# Reading the interface of a helical minibinder

The starting design is a 94-residue minibinder with three helices, set against a DUF4440 domain-containing protein. Its second helix lies across the target and supplies most of the contacts, while the first and third approach in a few places. All structures and binding outcomes described here come from computation, not measurement.

Target sequence: MDADELRRIERARLRALVEKDVVAAELVHADDFRLVTPSGLVWSKEEYLGGIANGEIDYRRFEAVSEIEVLADGALAVLRYRSAIEIAVKGNDSAKLDAWHLDVYAVGDDGMWRVRWSQATAIS

Starting design: HLSEGEKRRRLRAIMESAYARFVAKVRAAIRAARRNAPLGAEAAREKMIKDLKVARAIFQLETRMIHRRLFGDGEGADDLYYRLLGDFLREQAQ

Folding the sequences together gives this model.
């Protein structure tokens, strides 16, 4: 496992979400993926990627704007970085926020690293 | 499997929780702008507007995603969402 490879995978994951490339997004999110929202709700992979596919979640920008810090131990890795997000929600202008982004990646039996948990905390 | 009445009750509970957090974020943004205005009034106002837009986006995204989970995304789903949201907001204003 190479920390720079995880950084590349994470940047590609964000690009897939912005570009609404659901096929690429499906491949990099674990089947048991969970997103923890700022409100404490938990969204599944199907809910999150469904929201991307149907336009409920419209990332106009989503990228790391700091070094992606990687802490790896065996089959798990934690990525931490500052993100810049521009998101539109149906019926509204877009909102721009900076966030701390924390992702947990796990390697599967097939040797592929996939994000298993994700959380973004908005910076006020 | 949930009845429509159960779906509406669950959506209402989520809206109440999301609304409480939204109001708290709005109040925090206003307080921050008041603290920062002596250091630069225009910058403080711009920051407040940004924070309010983020709070609104979070509130709407969370409530829309729960509505989609409960009622689906078929024809008429958006109209139902806005009607239920409108009813909710009127109740909060009372």
């Amino acid at each position: 496992m190479d920390a720079d490879e995880l950084r590349r995978i994470e940047r590609a994951r964000l690009r897939a979400l912005v570009e609404k490339d659901v096929v690429a997004a499906e491949l990099v999110h674990a089947d048991d993926f969970r997103l923890v929202t700022p409100s404490g709700l938990v969204w599944s992979k199907e809910e999150y990627l469904g929201g991307i596919a149907n336009g409920e979640i419209d990332y106009r920008r989503f990228e790391a704007v700091s070094e992606i810090e990687v802490l790896a131990d065996g089959a798990l890795a934690v990525l931490r970085y500052r993100s810049a997000i521009e998101i539109a929600v149906k019926g509204n202008d877009s909102a721009k926020l900076d966030a701390w982004h924390l992702d947990v990646y796990a390697v599967g039996d097939d040797g592929m690293w996939r994000v298993r948990w994700s959380q973004a905390t908005a910076i006020s | 499997h949930l009845s429509e009445g159960e779906k509406r009750r669950r959506l209402r509970a989520i809206m109440e929780s999301a609304y409480a957090r939204f109001v708290a974020k709005v109040r925090a943004a206003i307080r921050a702008a008041r603290r920062n205005a002596p250091l630069g009034a225009e910058a403080a106002r711009e920051k407040m507007i940004k924070d309010l837009k983020v709070a609104r986006a979070i509130f709407q995204l969370e409530t829309r995603m729960i509505h989609r989970r409960l009622f689906g995304d078929g024809e008429g789903a958006d109209d139902l969402y806005y009607r239920l949201l409108g009813d909710f907001l009127r109740e909060q204003a009372q």

The target surface mixes hydrophobic strand residues such as L41, W43 and V89 with polar and charged ones, including E47 on a helix and S39, E56, K90 and N92 in loops. Each trial changes the binder and is compared with the parent sequence, the best design up to that point.

## Along helix 2

Q: What happens when M65W puts a tryptophan on helix 2?

A: Predicted affinity decreases. Binder M65 nestles among target W43, E47, G51 and I57, whereas the variant cannot be placed reliably. A flexible methionine probably fits a space that the broad, rigid indole ring cannot.

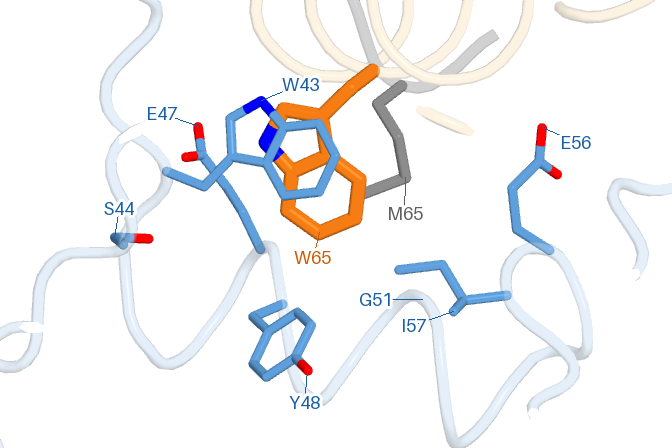
M65W is shown with the old side chain gray, the new one orange, and nearby target residues, including W43, E47, G51 and I57, blue. Here and below, any dashes link polar atoms that lie close in one sampled model; the text follows the consensus of the predictions, so the two can differ.

Q: How does Q60L, an exchange of amide for hydrocarbon on the same helix, fare?

A: It outperforms the parent sequence in silico and is carried forward. Binder Q60 hydrogen-bonds to target N92; L60 instead rests against both N92 and V89. Covering the nonpolar valine seems to be worth more than the hydrogen bond.

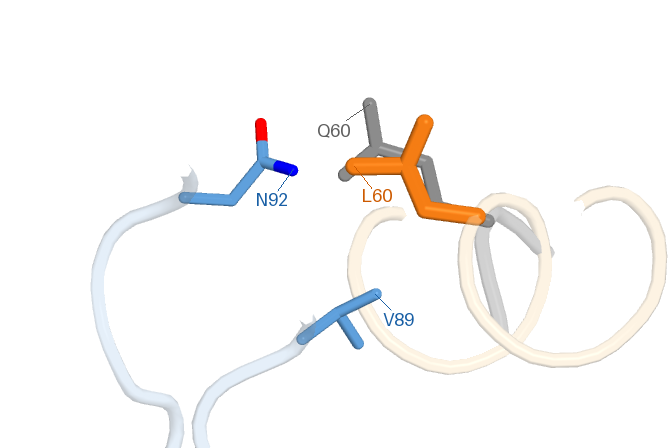
Q60L is shown beside target V89 and N92.

Q: What about A24S/R56D, with changes in helices 1 and 2?

A: Computed binding goes down sharply. Binder A24 has no consistent partner on the target, while R56 hydrogen-bonds to target N92. The variant has no dependable docked structure. Replacing a long donor with a short acid is the likelier cause, but the changes are not separated.

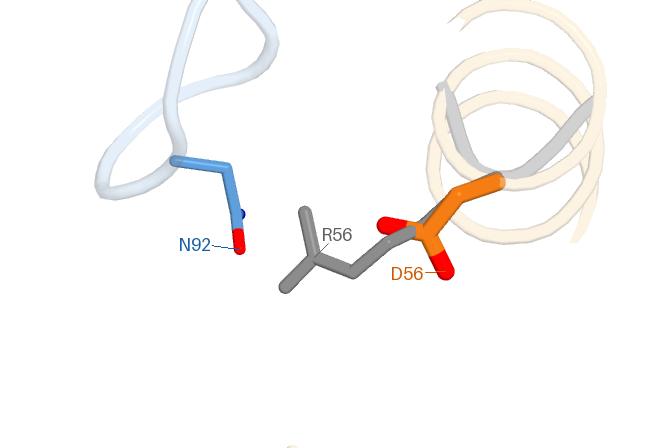
R56D is shown near target N92, with the variant overlaid on the parent sequence's pose.

Q: Does R68N, which shortens a side chain late in helix 2, make a difference?

A: Predicted affinity is about the same, and the parent sequence keeps R68. The arginine lies against target G50, while the asparagine hydrogen-bonds to target E56. One interaction may simply compensate for the other.

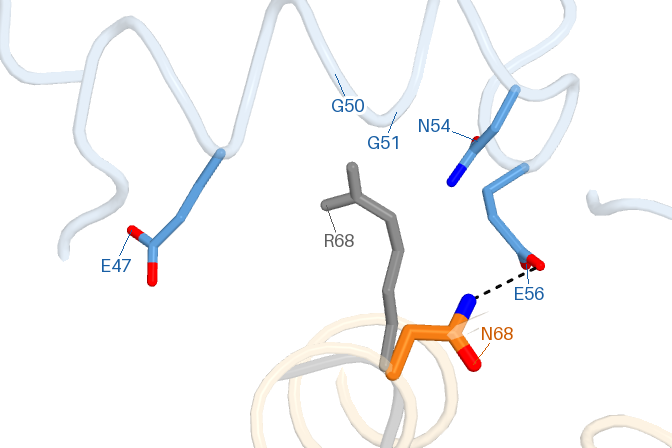
R68N is shown among target E47, G50, G51, N54 and E56.

Q: What follows from K47L/R56H, both on helix 2?

A: The pair is far inferior by the score, and its placement is uncertain. Binder K47 only grazes target S124, so suspicion falls again on R56 and its bond to target N92. Histidine can donate a hydrogen bond but lacks arginine's reach. A contribution from K47L remains possible.

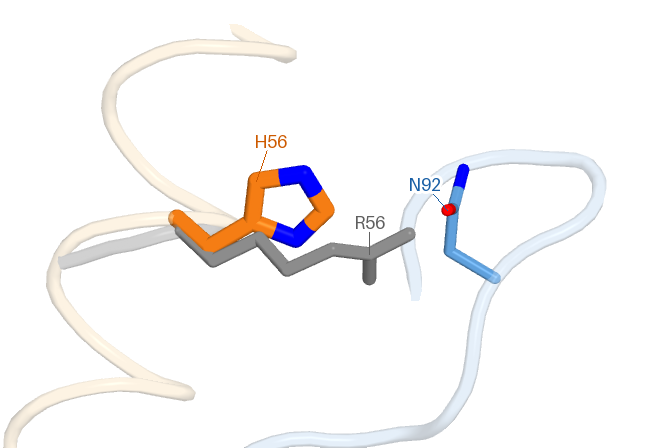
R56H is shown next to target N92.

## Helix 2 and its neighbours against the target's loops

Q: How does the design respond to K53G/D78L, in helices 2 and 3?

A: Predicted affinity decreases greatly, and no reliable complex emerges. Binder K53 brushes target S94 and A95, while binder D78 forms a salt bridge with target K90, close to the like charge of E56. Leucine cannot make that bridge, and glycine tends to loosen a helix, so either change could be responsible.

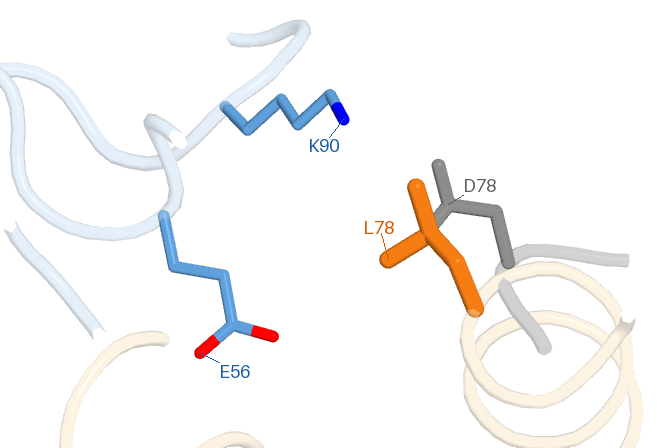
D78L is shown with target E56 and K90.

Q: What does E62N do in the middle of the binding face of helix 2?

A: It is predicted to diminish binding severely. Binder E62 hydrogen-bonds to target S39 and leans on L41; with asparagine, the binder's position becomes uncertain. A neutral amide is generally a weaker acceptor for a serine hydroxyl than a carboxylate is, which may explain the loss.

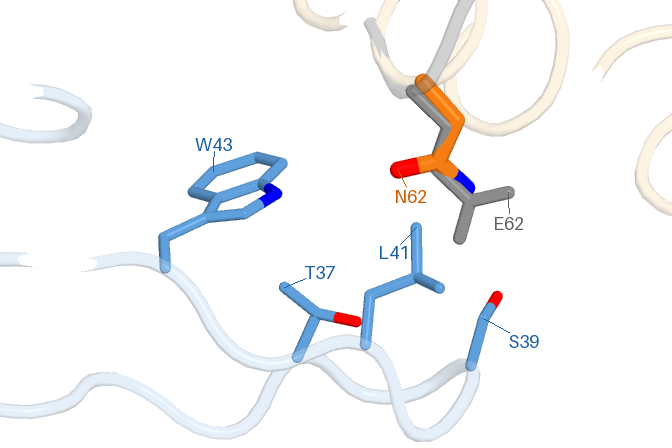
E62N is overlaid on the parent sequence's pose, near target T37, S39, L41 and W43.

Q: And if R64E reverses a charge on that helix?

A: Computed binding goes down steeply. Binder R64 lies along target E56 and forms a salt bridge with it, but the variant docks without confidence. Glutamate would set one acid against another, making repulsion a likely cause.

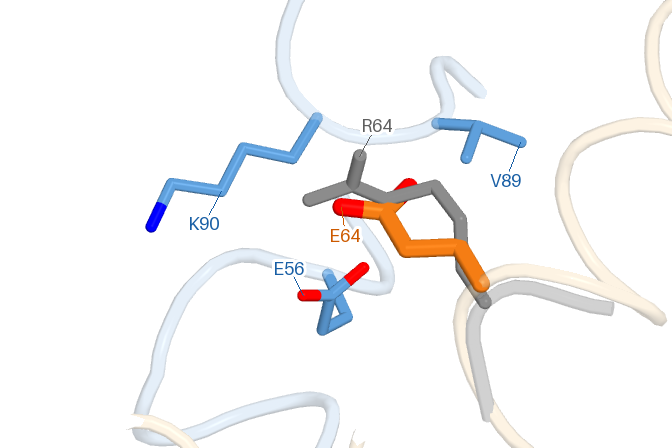
R64E is overlaid on the parent sequence's pose, beside target E56, V89 and K90.

Q: Where does K50N/D73L, in helix 2 and the loop after it, leave the design?

A: It underperforms in silico. Binder K50 skims target K96 and D98, whereas N50 hydrogen-bonds to the K96 backbone. Binder D73 loses its hydrogen bond to target N54, which L73 hardly reaches. Elsewhere, binder V54 meets target A95, binder L61 shifts from target V89 to I57, and binder R68 bonds to the backbone of target E47. These mixed shifts do not explain the decline.

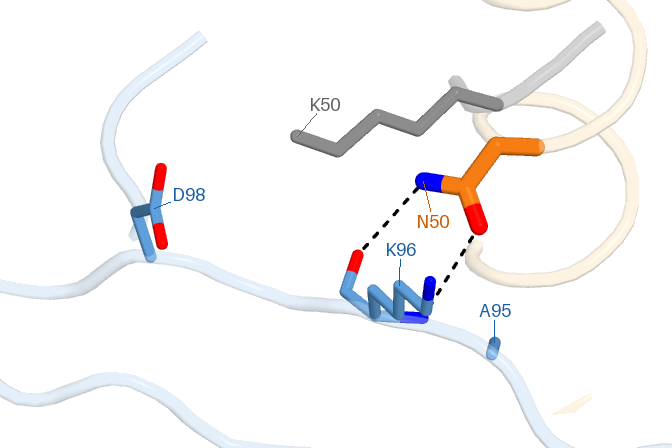
K50N is shown near target A95, K96 and D98.

Q: What is the effect of L60G/R69K, both on helix 2?

A: Predicted affinity decreases by a large margin. Binder K69 preserves the salt bridge that R69 makes with target E47, and binder R64 gains contact with target K90. G60, however, gives up leucine's fit against target V89 and N92, scarcely reaching the valine. Lost packing and a more flexible helix are plausible causes, though R69K may contribute.

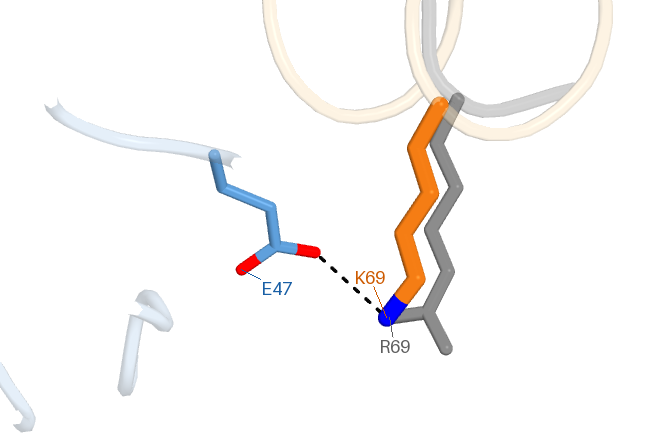
R69K is shown facing target E47.

Q: What does the loop change D73L do by itself?

A: Computed binding holds roughly level, so D73 stays. Its hydrogen bond to target N54 gives way to leucine packing against that residue, and binder R68 gains a bond to the backbone of target E47. This suggests that the earlier K50N/D73L decline depends on K50N, alone or in combination.

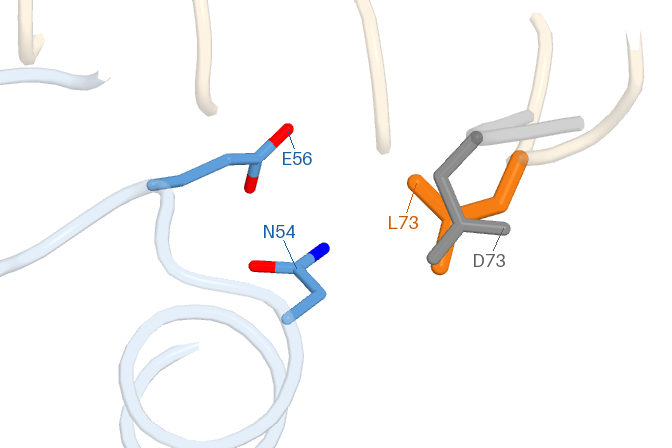
D73L is shown beside target N54 and E56.

Q: How does helix 2 take R64P?

A: The variant underperforms badly in silico and has no trustworthy placement. Proline removes the arginine's packing and salt bridge with target E56, and it lacks the backbone NH that a helix normally uses. Both substitutions tried here remove a positive charge; this one probably distorts the helix as well.

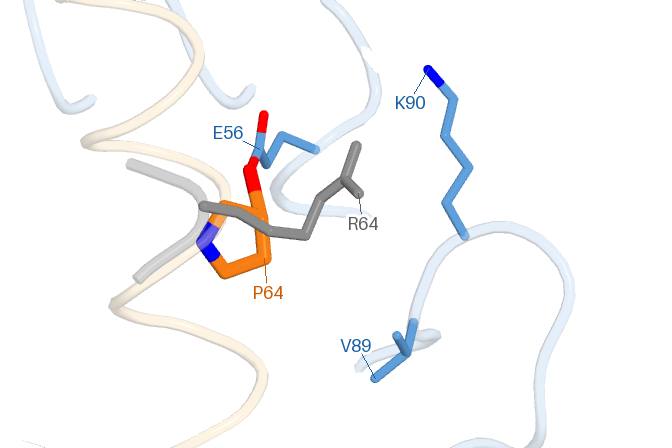
R64P is shown with target E56, V89 and K90.

## Helices 2 and 3 around target V89 to N92

Q: What comes of L60Y/Y82T, which adds a ring to helix 2 and removes one from helix 3?

A: It is inferior by the score. Binder Y60 still touches target N92 but misses V89, and T82 loses the hydrogen bond that Y82 makes to N92. Binder R56 also lets go of N92, binder R64 shifts its packing from target E56 to K90, and binder R68 bonds to the backbone of target E47. Tyrosine may be too bulky for leucine's place, though neither change is isolated.

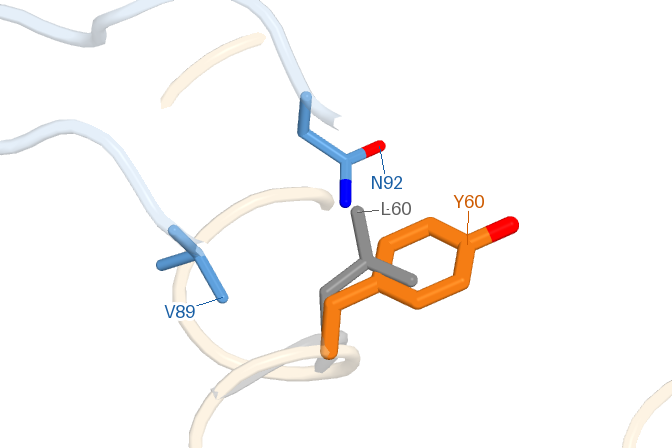
L60Y is shown against target V89 and N92.

Q: And D78E/Y82Q, with both changes on helix 3?

A: Predicted affinity increases, and both changes enter the parent sequence. Binder E78 only grazes target K90, losing D78's salt bridge but also its closeness to the negative target E56. Binder Q82 gives up Y82's bond to target N92 and has no steady partner.

Nearby, binder L61 moves from target V89 to I57, binder R64 meets target K90 while losing its salt bridge to E56, and binder R68 bonds to the backbone of target E47. Relief of repulsion may help, but the contacts give no clear explanation, and the credit belongs to the pair.

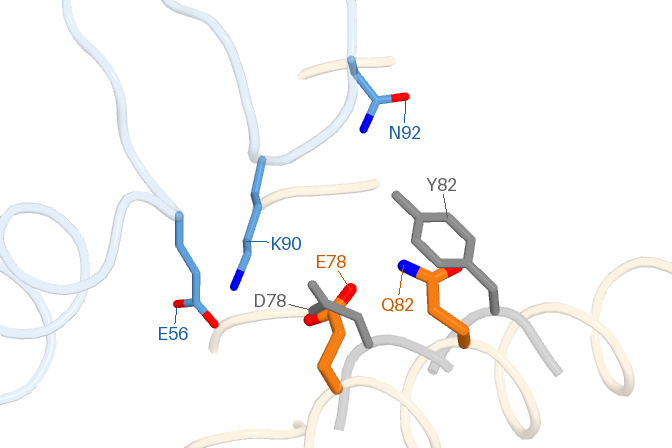
D78E/Y82Q is shown with target E56, K90 and N92.

## Helix 2 beside target S39 to E47

Q: What happens when E62D shortens a helix 2 side chain by one carbon?

A: It is predicted to boost binding and is carried forward. Binder D62 keeps the hydrogen bond to target S39 and the contact with L41, though it no longer presses against S39. Binder L61 returns from target I57 to V89. Since the similarly sized asparagine fares so poorly, the carboxylate seems to matter, with the shorter acid perhaps fitting more comfortably.

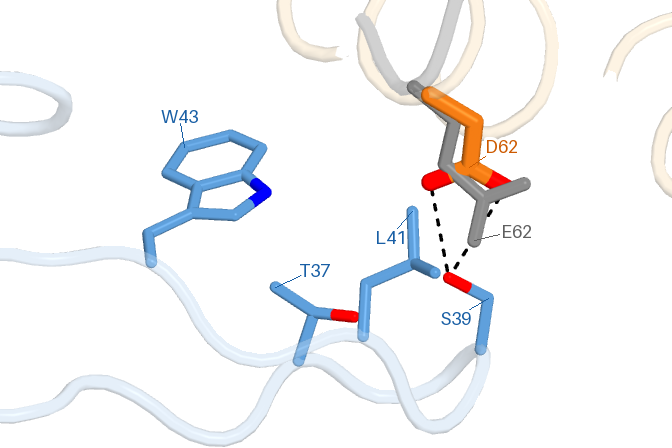
E62D is shown among target T37, S39, L41 and W43.

Q: How does R69F, an aromatic ring near the end of helix 2, compare?

A: Computed binding goes down, so R69 stays. The arginine forms a salt bridge with target E47 and a hydrogen bond to the backbone of target V42, whereas phenylalanine merely rests on E47. Binder M65 gains contact with target G51 and I57, binder K53 leaves target A95, and binder R68 trades target E56 and the E47 backbone for G50. The new packing apparently cannot replace the polar interactions.

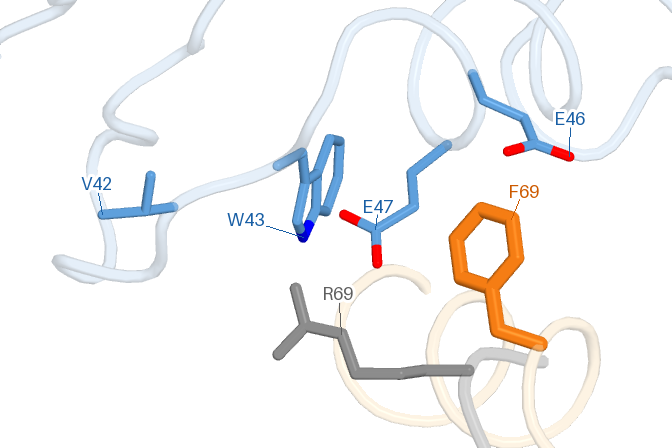
R69F is shown near target V42, W43, E46 and E47.

## The whole interface

The best design carries Q60L/E62D/D78E/Y82Q. It far outperforms the starting design in silico, and its interface is predicted with confidence.

Final design: HLSEGEKRRRLRAIMESAYARFVAKVRAAIRAARRNAPLGAEAAREKMIKDLKVARAIFLLDTRMIHRRLFGDGEGAEDLYQRLLGDFLREQAQ

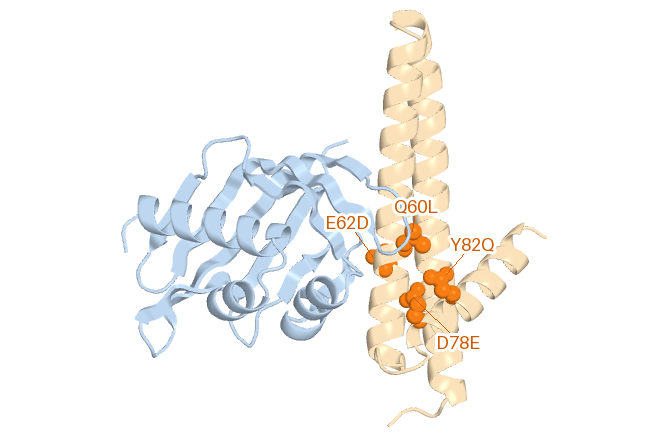
The final complex is shown with the target pale blue, the binder pale orange, and side chains that differ from the start as orange spheres.

The predictions favor a binder whose second helix presents a hydrophobic centre with polar residues around it. Binder L60, L61 and M65 cover target V89 and W43, and medium-sized nonpolar side chains appear to suit this patch. Tryptophan at 65 is disfavored, as are the paired changes that put glycine or tyrosine at 60.

Around that centre, the predictions favor an acid at binder position 62, preferably aspartate, facing target S39. They also favor arginines at binder 64 and 69, opposite target E56 and E47. Evidence from paired changes supports keeping binder R56 for target N92 and binder K50 beside target K96, along with the E78/Q82 combination on helix 3. Binder positions 68 and 73 look more permissive, each tolerating the one substitution tried.

For predicted binding, the changes to avoid are neutralizing the acid at 62, reversing the charge at 64, trading the arginine at 69 for a nonpolar ring, and probably placing proline or glycine within the contact helix.